The target was the SoxS protein: MRRRCLPLLAALAAPRARAEEAVASFVMLERHDCPWCRRWLREVGEPAWNGSDLGRRAPLRRVDVAQDLPEDLRHLTAWRFTPTFVLFANGREVGRIIGYQADYFFWQQAEALLARLPPDSNRRDAR

The starting nanobody, numbered sequentially along its chain like the target, was: DVQLQASGGGSVQAGGSLRLSCVASQNLSSRWLLGWYRQVPGSQRERVALIFRSITAYAGSVEGRFTISRDNAKNSIYLQMNNLKPEDSAVYYCRAVNGREYWGQGTQVTVSS

Structure prediction before any mutation:
Amino acid sequence: MRRRCLPLLAALAAPRARAEEAVASFVMLERHDCPWCRRWLREVGEPAWNGSDLGRRAPLRRVDVAQDLPEDLRHLTAWRFTPTFVLFANGREVGRIIGYQADYFFWQQAEALLARLPPDSNRRDAR
Amino acid sequence: DVQLQASGGGSVQAGGSLRLSCVASQNLSSRWLLGWYRQVPGSQRERVALIFRSITAYAGSVEGRFTISRDNAKNSIYLQMNNLKPEDSAVYYCRAVNGREYWGQGTQVTVSS
Repeated sequence: MRRRCLPLLAALAAPRARAEEAVASFVMLERHDCPWCRRWLREVGEPAWNGSDLGRRAPLRRVDVAQDLPEDLRHLTAWRFTPTFVLFANGREVGRIIGYQADYFFWQQAEALLARLPPDSNRRDAR
Repeated sequence: DVQLQASGGGSVQAGGSLRLSCVASQNLSSRWLLGWYRQVPGSQRERVALIFRSITAYAGSVEGRFTISRDNAKNSIYLQMNNLKPEDSAVYYCRAVNGREYWGQGTQVTVSS
């Protein structure tokens, strides 16, 4: 009747062979009434980001700055323009893309920004 | 200065396949952002697929059915379109960007039910 076998914390706290891919996130600070935010959504968009190799490493999280910021982002400062994209890794800001001009520059900046993430030693070879 | 020639459009029944090709007048290295767009009369041109270095991305409506690829030796960009639907009917344009933006003339795709 007692099911006390589950609460045993993993004594094998060794790092798993596969990295935890969800350690990064790509936060888009936006406003509903922002023309450049709408342009990014039309020209790049959430499906294209999340379906790319970059988006699989750092899934998109959309945050409307006209509302209260989520608790984990309350300390976020120094944004004056929307959209602003913030790359987080392990709870820390790695860097930003401020504004949106065109998809070419966005992808170039995004690739350079995500290159700052540590390499994933558990990544299997793509075949 | 860069010219893009699109081809491979045509008429096909729903469920069919087409392969679009776009040949560039000069070498398109991996630093070029390449893509396919489509437009139905009266609507804005929409992105269908892009390829940039190892990055590929697709519109949600075509994911799993369409595949963009490039052949740098032939200065060519391809769009393999499988399981075509009537809503895929449009003029398809290839696009190449490296600072400046270049467009192909378009190729018509018509999917009948």

All structures and outcomes described here came from computational prediction, and real binding may differ.

The first step introduced L33V/T56H/A57S into the nanobody, a variant predicted to come out ahead of the starting design. In CDR1, L33 had packed against target Y104 and W107, whereas the smaller valine met only Y104. In CDR2, T56 had merely grazed the target, but H56 hydrogen-bonded to target D53 through both backbone and side chain. A57 had rested on target A48; serine hydrogen-bonded to that residue's backbone and packed against target S52 and W107.

Nearby, binder N98 switched its hydrogen bond from target Y104 to Q108, and the backbones of binder R31 and G99 bonded to target Q108 and Y104, respectively. No single mutation could be credited from this step, and all three entered the working design.

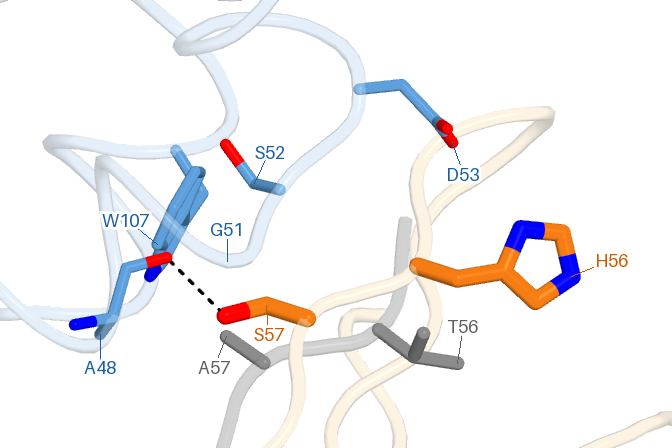
A57S and T56H near target A48, G51, S52, D53 and W107, with old side chains gray, new ones orange and target residues blue. Each close-up shows one of several predicted models, with close polar atoms joined by dashes; a bond that most other predictions lack is treated as absent in the text.

What R95N did to predicted binding was to reduce it sharply. In CDR3, R95 had formed a salt bridge with target D103. With the short, neutral asparagine, the nanobody could not be placed reliably, suggesting that this charge pair anchored the complex.

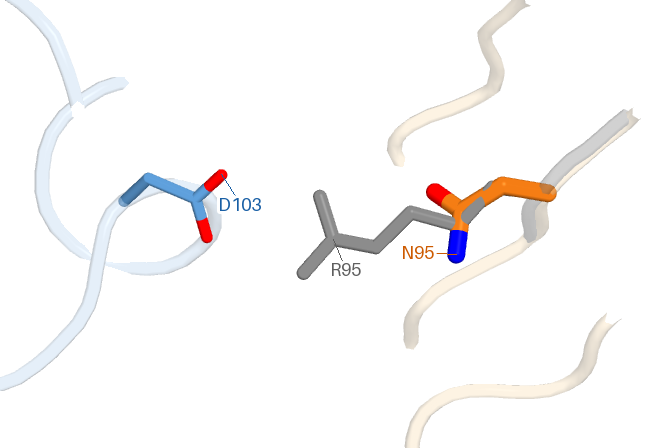
R95N laid onto the earlier design's pose, with target D103.

With R95H, expected affinity also fell steeply. Histidine packed against target Y104 instead of pairing with D103, and the nanobody shifted. Binder R47 took over the salt bridge, but binder H56 lost its backbone-to-backbone bond with target D53. Histidine, shorter and mostly uncharged, apparently could not stand in for arginine.

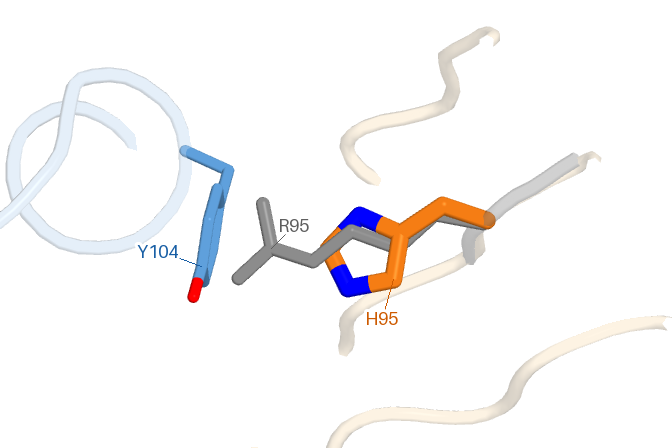
R95H with target Y104, the old binder laid onto the new pose.

If tested, I55L/H56K/R95K should fall far behind the working design. No dependable pose emerged. The mutations disturbed the packing of I55 against target L54, W107 and E111, the hydrogen bonds of H56 and the salt bridge of R95 all at once, so the blame could not be divided.

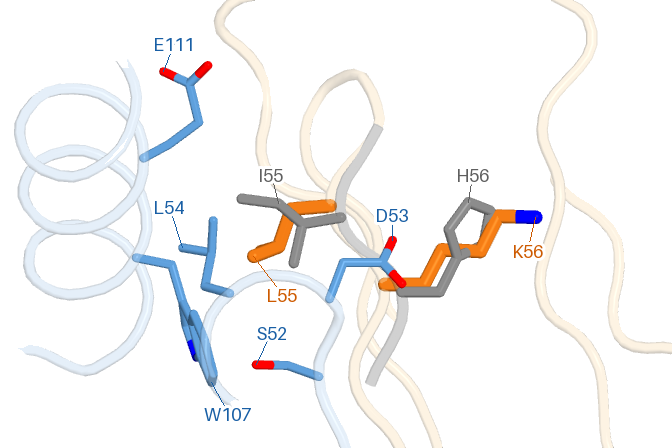
I55L and H56K near target S52, D53, L54, W107 and E111.

H56K alone reduced predicted binding, though less severely. Lysine only brushed target G51, S52 and D53, and the histidine's hydrogen bonds disappeared. A positive charge might seem ideal beside an aspartate, but hydrogen-bond geometry probably mattered more here.

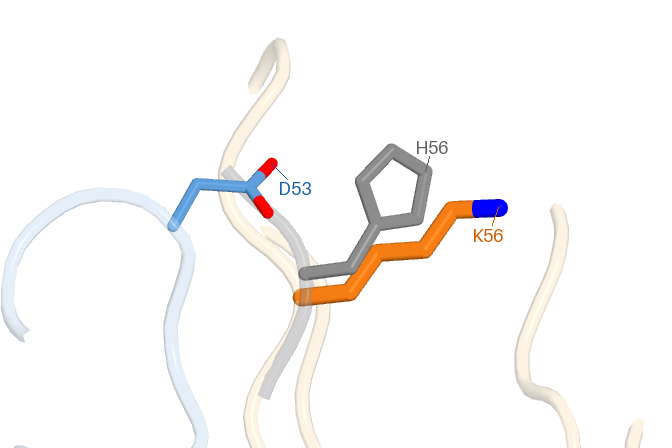
H56K beside target D53.

With S54T, affinity was expected to stay about the same. Both serine and threonine lay at the fringe of target D53, so the added methyl group had little to act on. The working design kept serine.

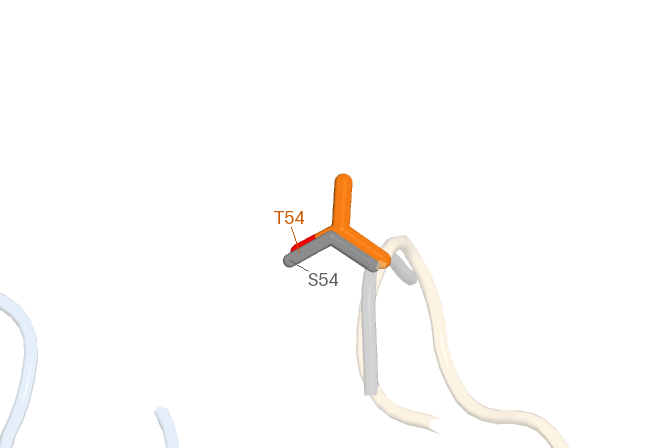
S54T, with no target residue close enough to be drawn.

F52N was predicted to finish well behind the working design. The CDR2 phenylalanine had packed against target W107, Q108 and E111, and asparagine left the binding mode uncertain. A small amide presumably could not replace the ring's broad nonpolar surface.

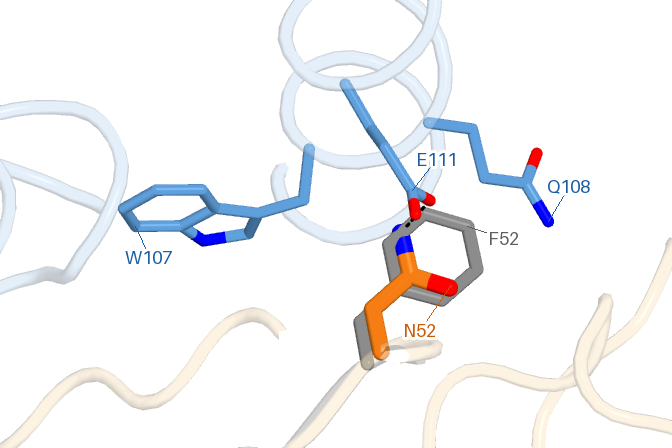
F52N near target W107, Q108 and E111.

The modelled effect of S57N was a large loss of binding. Asparagine left the serine's site at target A48 to pack against target V44 and hydrogen-bond to its backbone. The nanobody shifted, gaining bonds to target D103 but losing the backbone bonds from binder R31 to target Q108 and from binder H56 to target D53. The original site was probably too tight for the larger side chain.

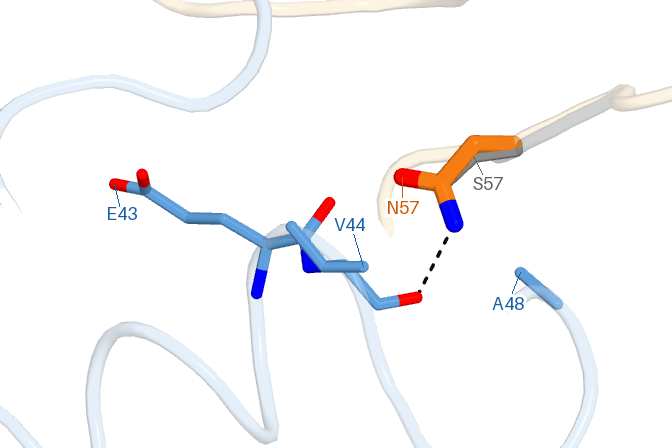
S57N with target E43, V44 and A48, the old binder laid onto the new pose.

With L50I, predicted affinity increased, and the mutation joined the working design. Leucine and isoleucine both packed against target W107 from CDR2, so the contacts did not explain the gain. Branching closer to the backbone may have fitted the indole ring better.

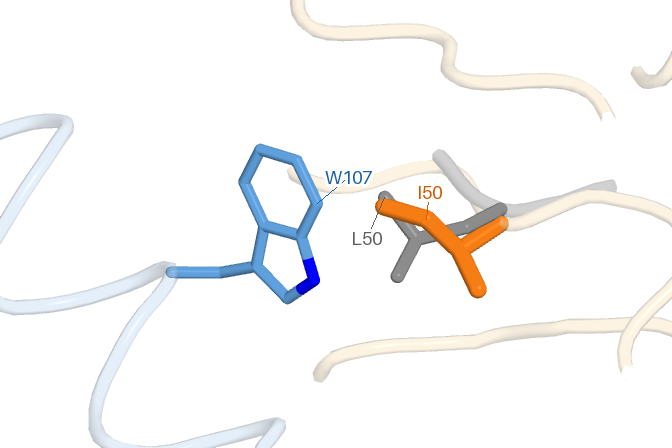
L50I beside target W107.

If tested, V97I should trail the working design by a wide margin. This CDR3 position still packed against target Y104, and binder R53 gained packing on target E111, but the backbone of binder G99 lost its hydrogen bond to Y104. One extra carbon may have been enough to crowd the loop around the tyrosine.

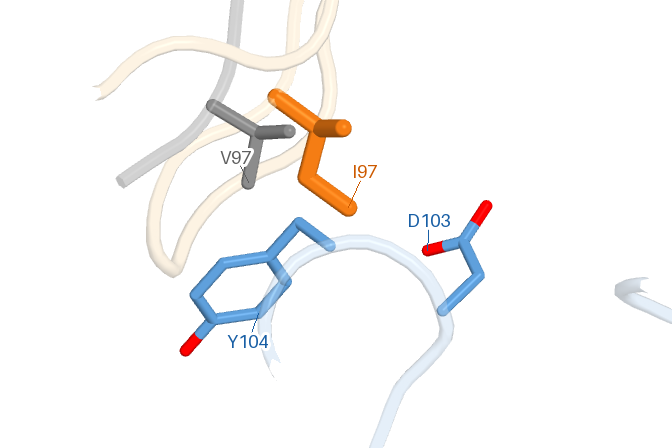
V97I near target D103 and Y104.

R53Y/Y58F/N98H greatly reduced predicted binding, and no convincing complex formed. Tyrosine could not keep the salt bridge from R53 to target E111, and histidine replaced the amide that had bonded to target Q108. Binder Y58 had only skimmed target P47, A48 and G51. The lost charge was a plausible cause, but it was not isolated.

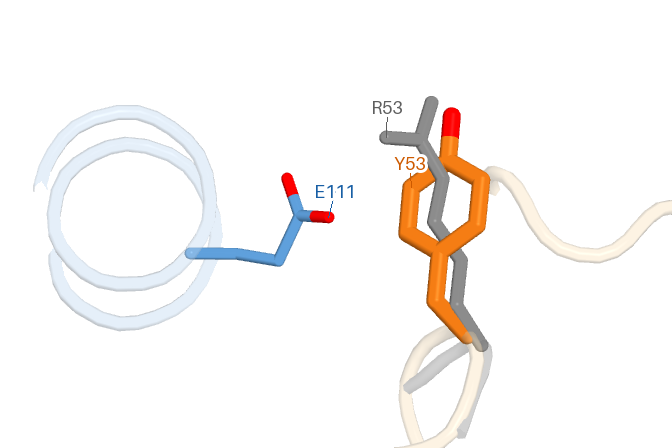
R53Y laid onto the earlier design's pose, with target E111.

With F52L/Y58K/N98A, expected affinity dropped heavily, again without a reliable pose. The variant gave up the aromatic ring against target W107, Q108 and E111, removed the amide bonded to Q108, and placed a charge at the edge of the interface. Any of these could have contributed.

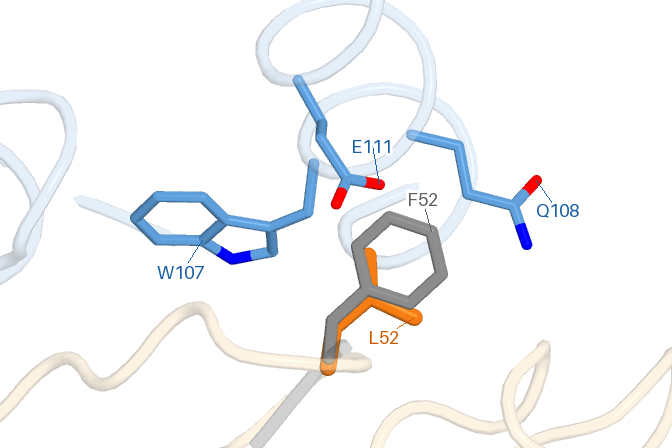
F52L near target W107, Q108 and E111.

The reversion V33L was predicted to land far behind the working design. Leucine regained contact with target W107, but binder R31 and N98 lost their hydrogen bonds to target Q108, and N98 returned to target Y104. This step isolated part of the opening change: the smaller valine apparently let its neighbors reach Q108, which outweighed extra packing of its own.

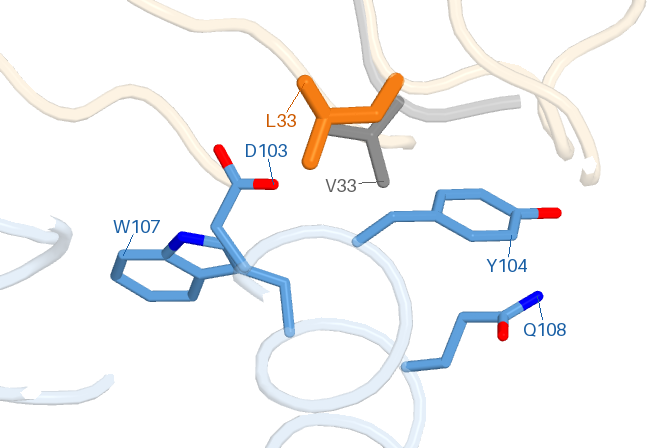
V33L near target D103, Y104, W107 and Q108.

F52D cut predicted binding drastically and left the nanobody without a well-defined position. As with asparagine, the ring's packing surface was gone. Aspartate also brought a negative charge near target E111, probably adding repulsion.

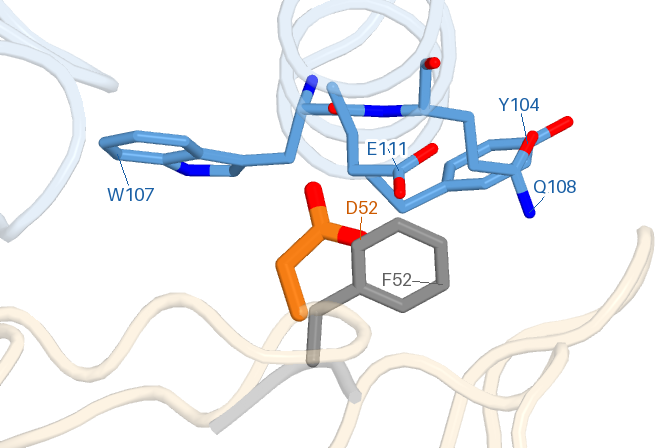
F52D laid onto the earlier design's pose, with target Y104, W107, Q108 and E111.

With R31T, affinity was expected to decrease. This CDR1 residue bonded to target Q108 through its backbone, and threonine preserved that bond, so the contacts offered no explanation. The working design retained arginine.

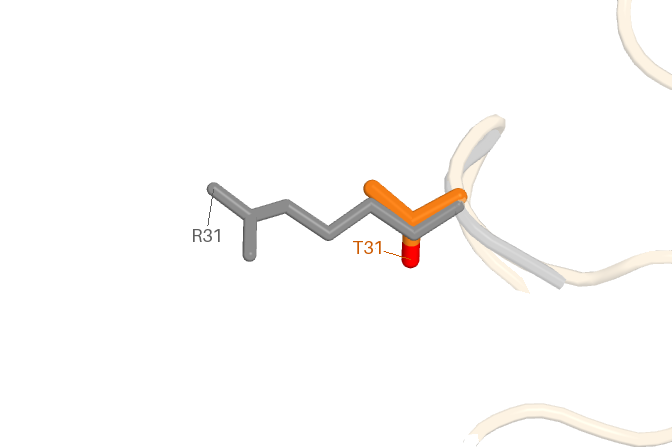
R31T, with no target residue close enough to be drawn.

If tested, I55M should come out ahead of the working design. Methionine kept the packing against target L54 and W107 but no longer met E111. Binder Y58 gained a backbone-to-backbone hydrogen bond with target G51, while binder F52 lost contact with W107. The flexible, unbranched side chain may have let CDR2 settle differently, and it was carried forward.

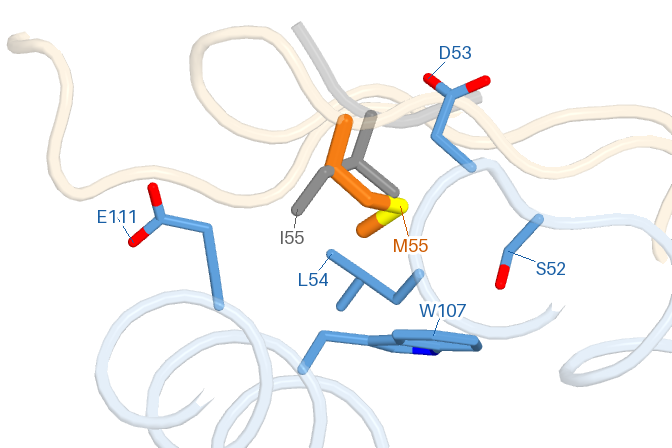
I55M near target S52, D53, L54, W107 and E111.

What V33A/I50F/Y58S did to modelled binding was to weaken it greatly, leaving no trustworthy pose. It shrank the side chain against target Y104, enlarged the one against target W107, and replaced the residue whose backbone had just engaged target G51. A cavity or a clash was conceivable, but the effects could not be separated.

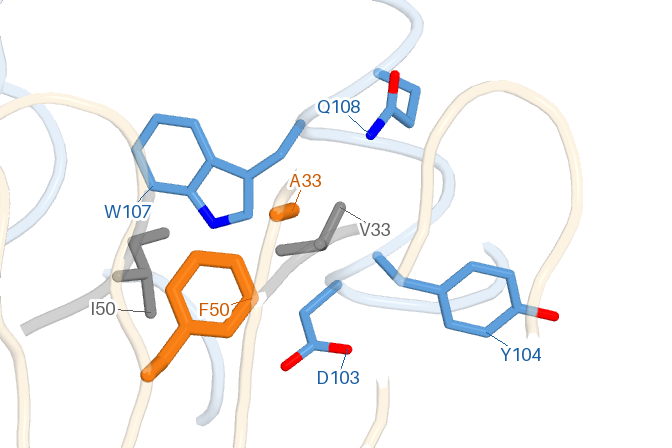
I50F and V33A near target D103, Y104, W107 and Q108.

With S54A, predicted affinity stayed essentially level. Alanine, like serine, made only glancing contact with target D53, so the hydroxyl seemed dispensable. The mutation was not adopted.

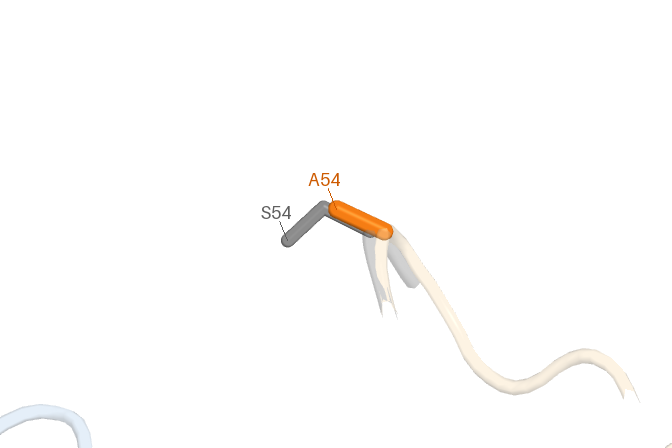
S54A, with no target residue close enough to be drawn.

S57I was expected to fall far short of the working design, and its placement was unresolved. Isoleucine lacked the hydroxyl for bonding to the backbone of target A48 and added bulk beside target S52 and W107. Together with S57N, this suggested that the site had room only for a small residue.

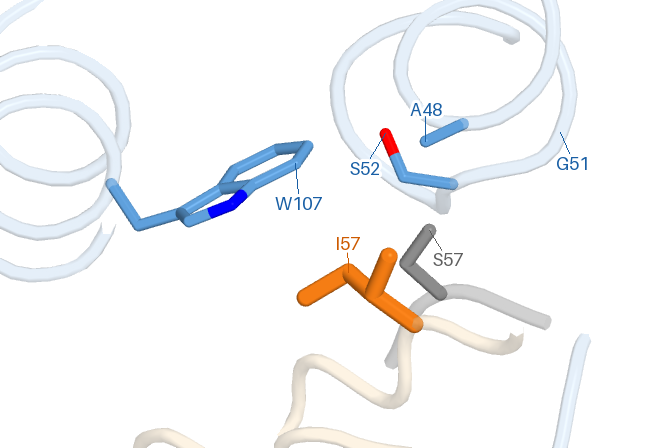
S57I near target A48, G51, S52 and W107.

The best design overall carried L33V/L50I/I55M/T56H/A57S. It had a confidently modelled interface and was predicted to bind far better than the starting nanobody. Its sequence was: DVQLQASGGGSVQAGGSLRLSCVASQNLSSRWVLGWYRQVPGSQRERVAIIFRSMHSYAGSVEGRFTISRDNAKNSIYLQMNNLKPEDSAVYYCRAVNGREYWGQGTQVTVSS

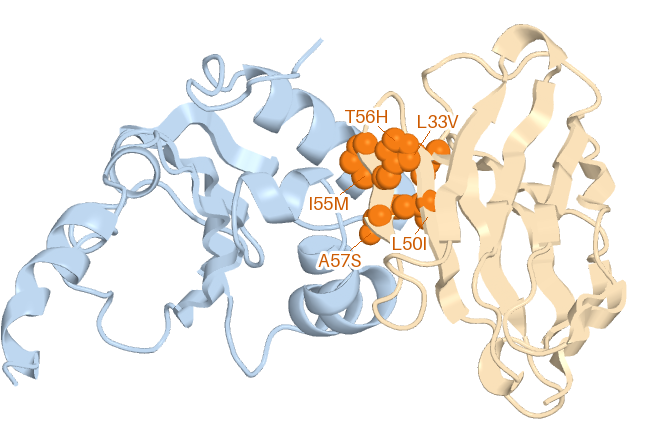
The whole final complex, with the target pale blue, the binder pale orange and side chains that differ from the start as orange spheres.

The predictions favored a binder that fitted closely around the target's helical Y104 and W107. Against Y104, valine was preferred at binder positions 33 and 97, where even one more carbon was costly. Against W107, isoleucine suited position 50 and methionine position 55, the latter also covering target L54. Binder position 52 favored phenylalanine, which finally lay against target Q108 and E111.

Polar contacts surrounded this core. The predictions favored arginine at binder position 95 for target D103, histidine at 56 for target D53, and a small serine at 57 for the backbone of target A48. Binder R31, through its backbone, and N98 held target Q108, while the backbones of binder Y58 and G99 bonded to target G51 and Y104. Salt bridges from binder R53 to target E111 and from framework E63 to target R56 were also present, though neither was tested alone.

Binder position 54 tolerated the small substitutions tried. The changes to avoid, by these predictions, were added bulk at 33, 57 or 97, small polar or acidic residues at 52, lysine at 56, and loss of the arginine at 31 or, especially, 95.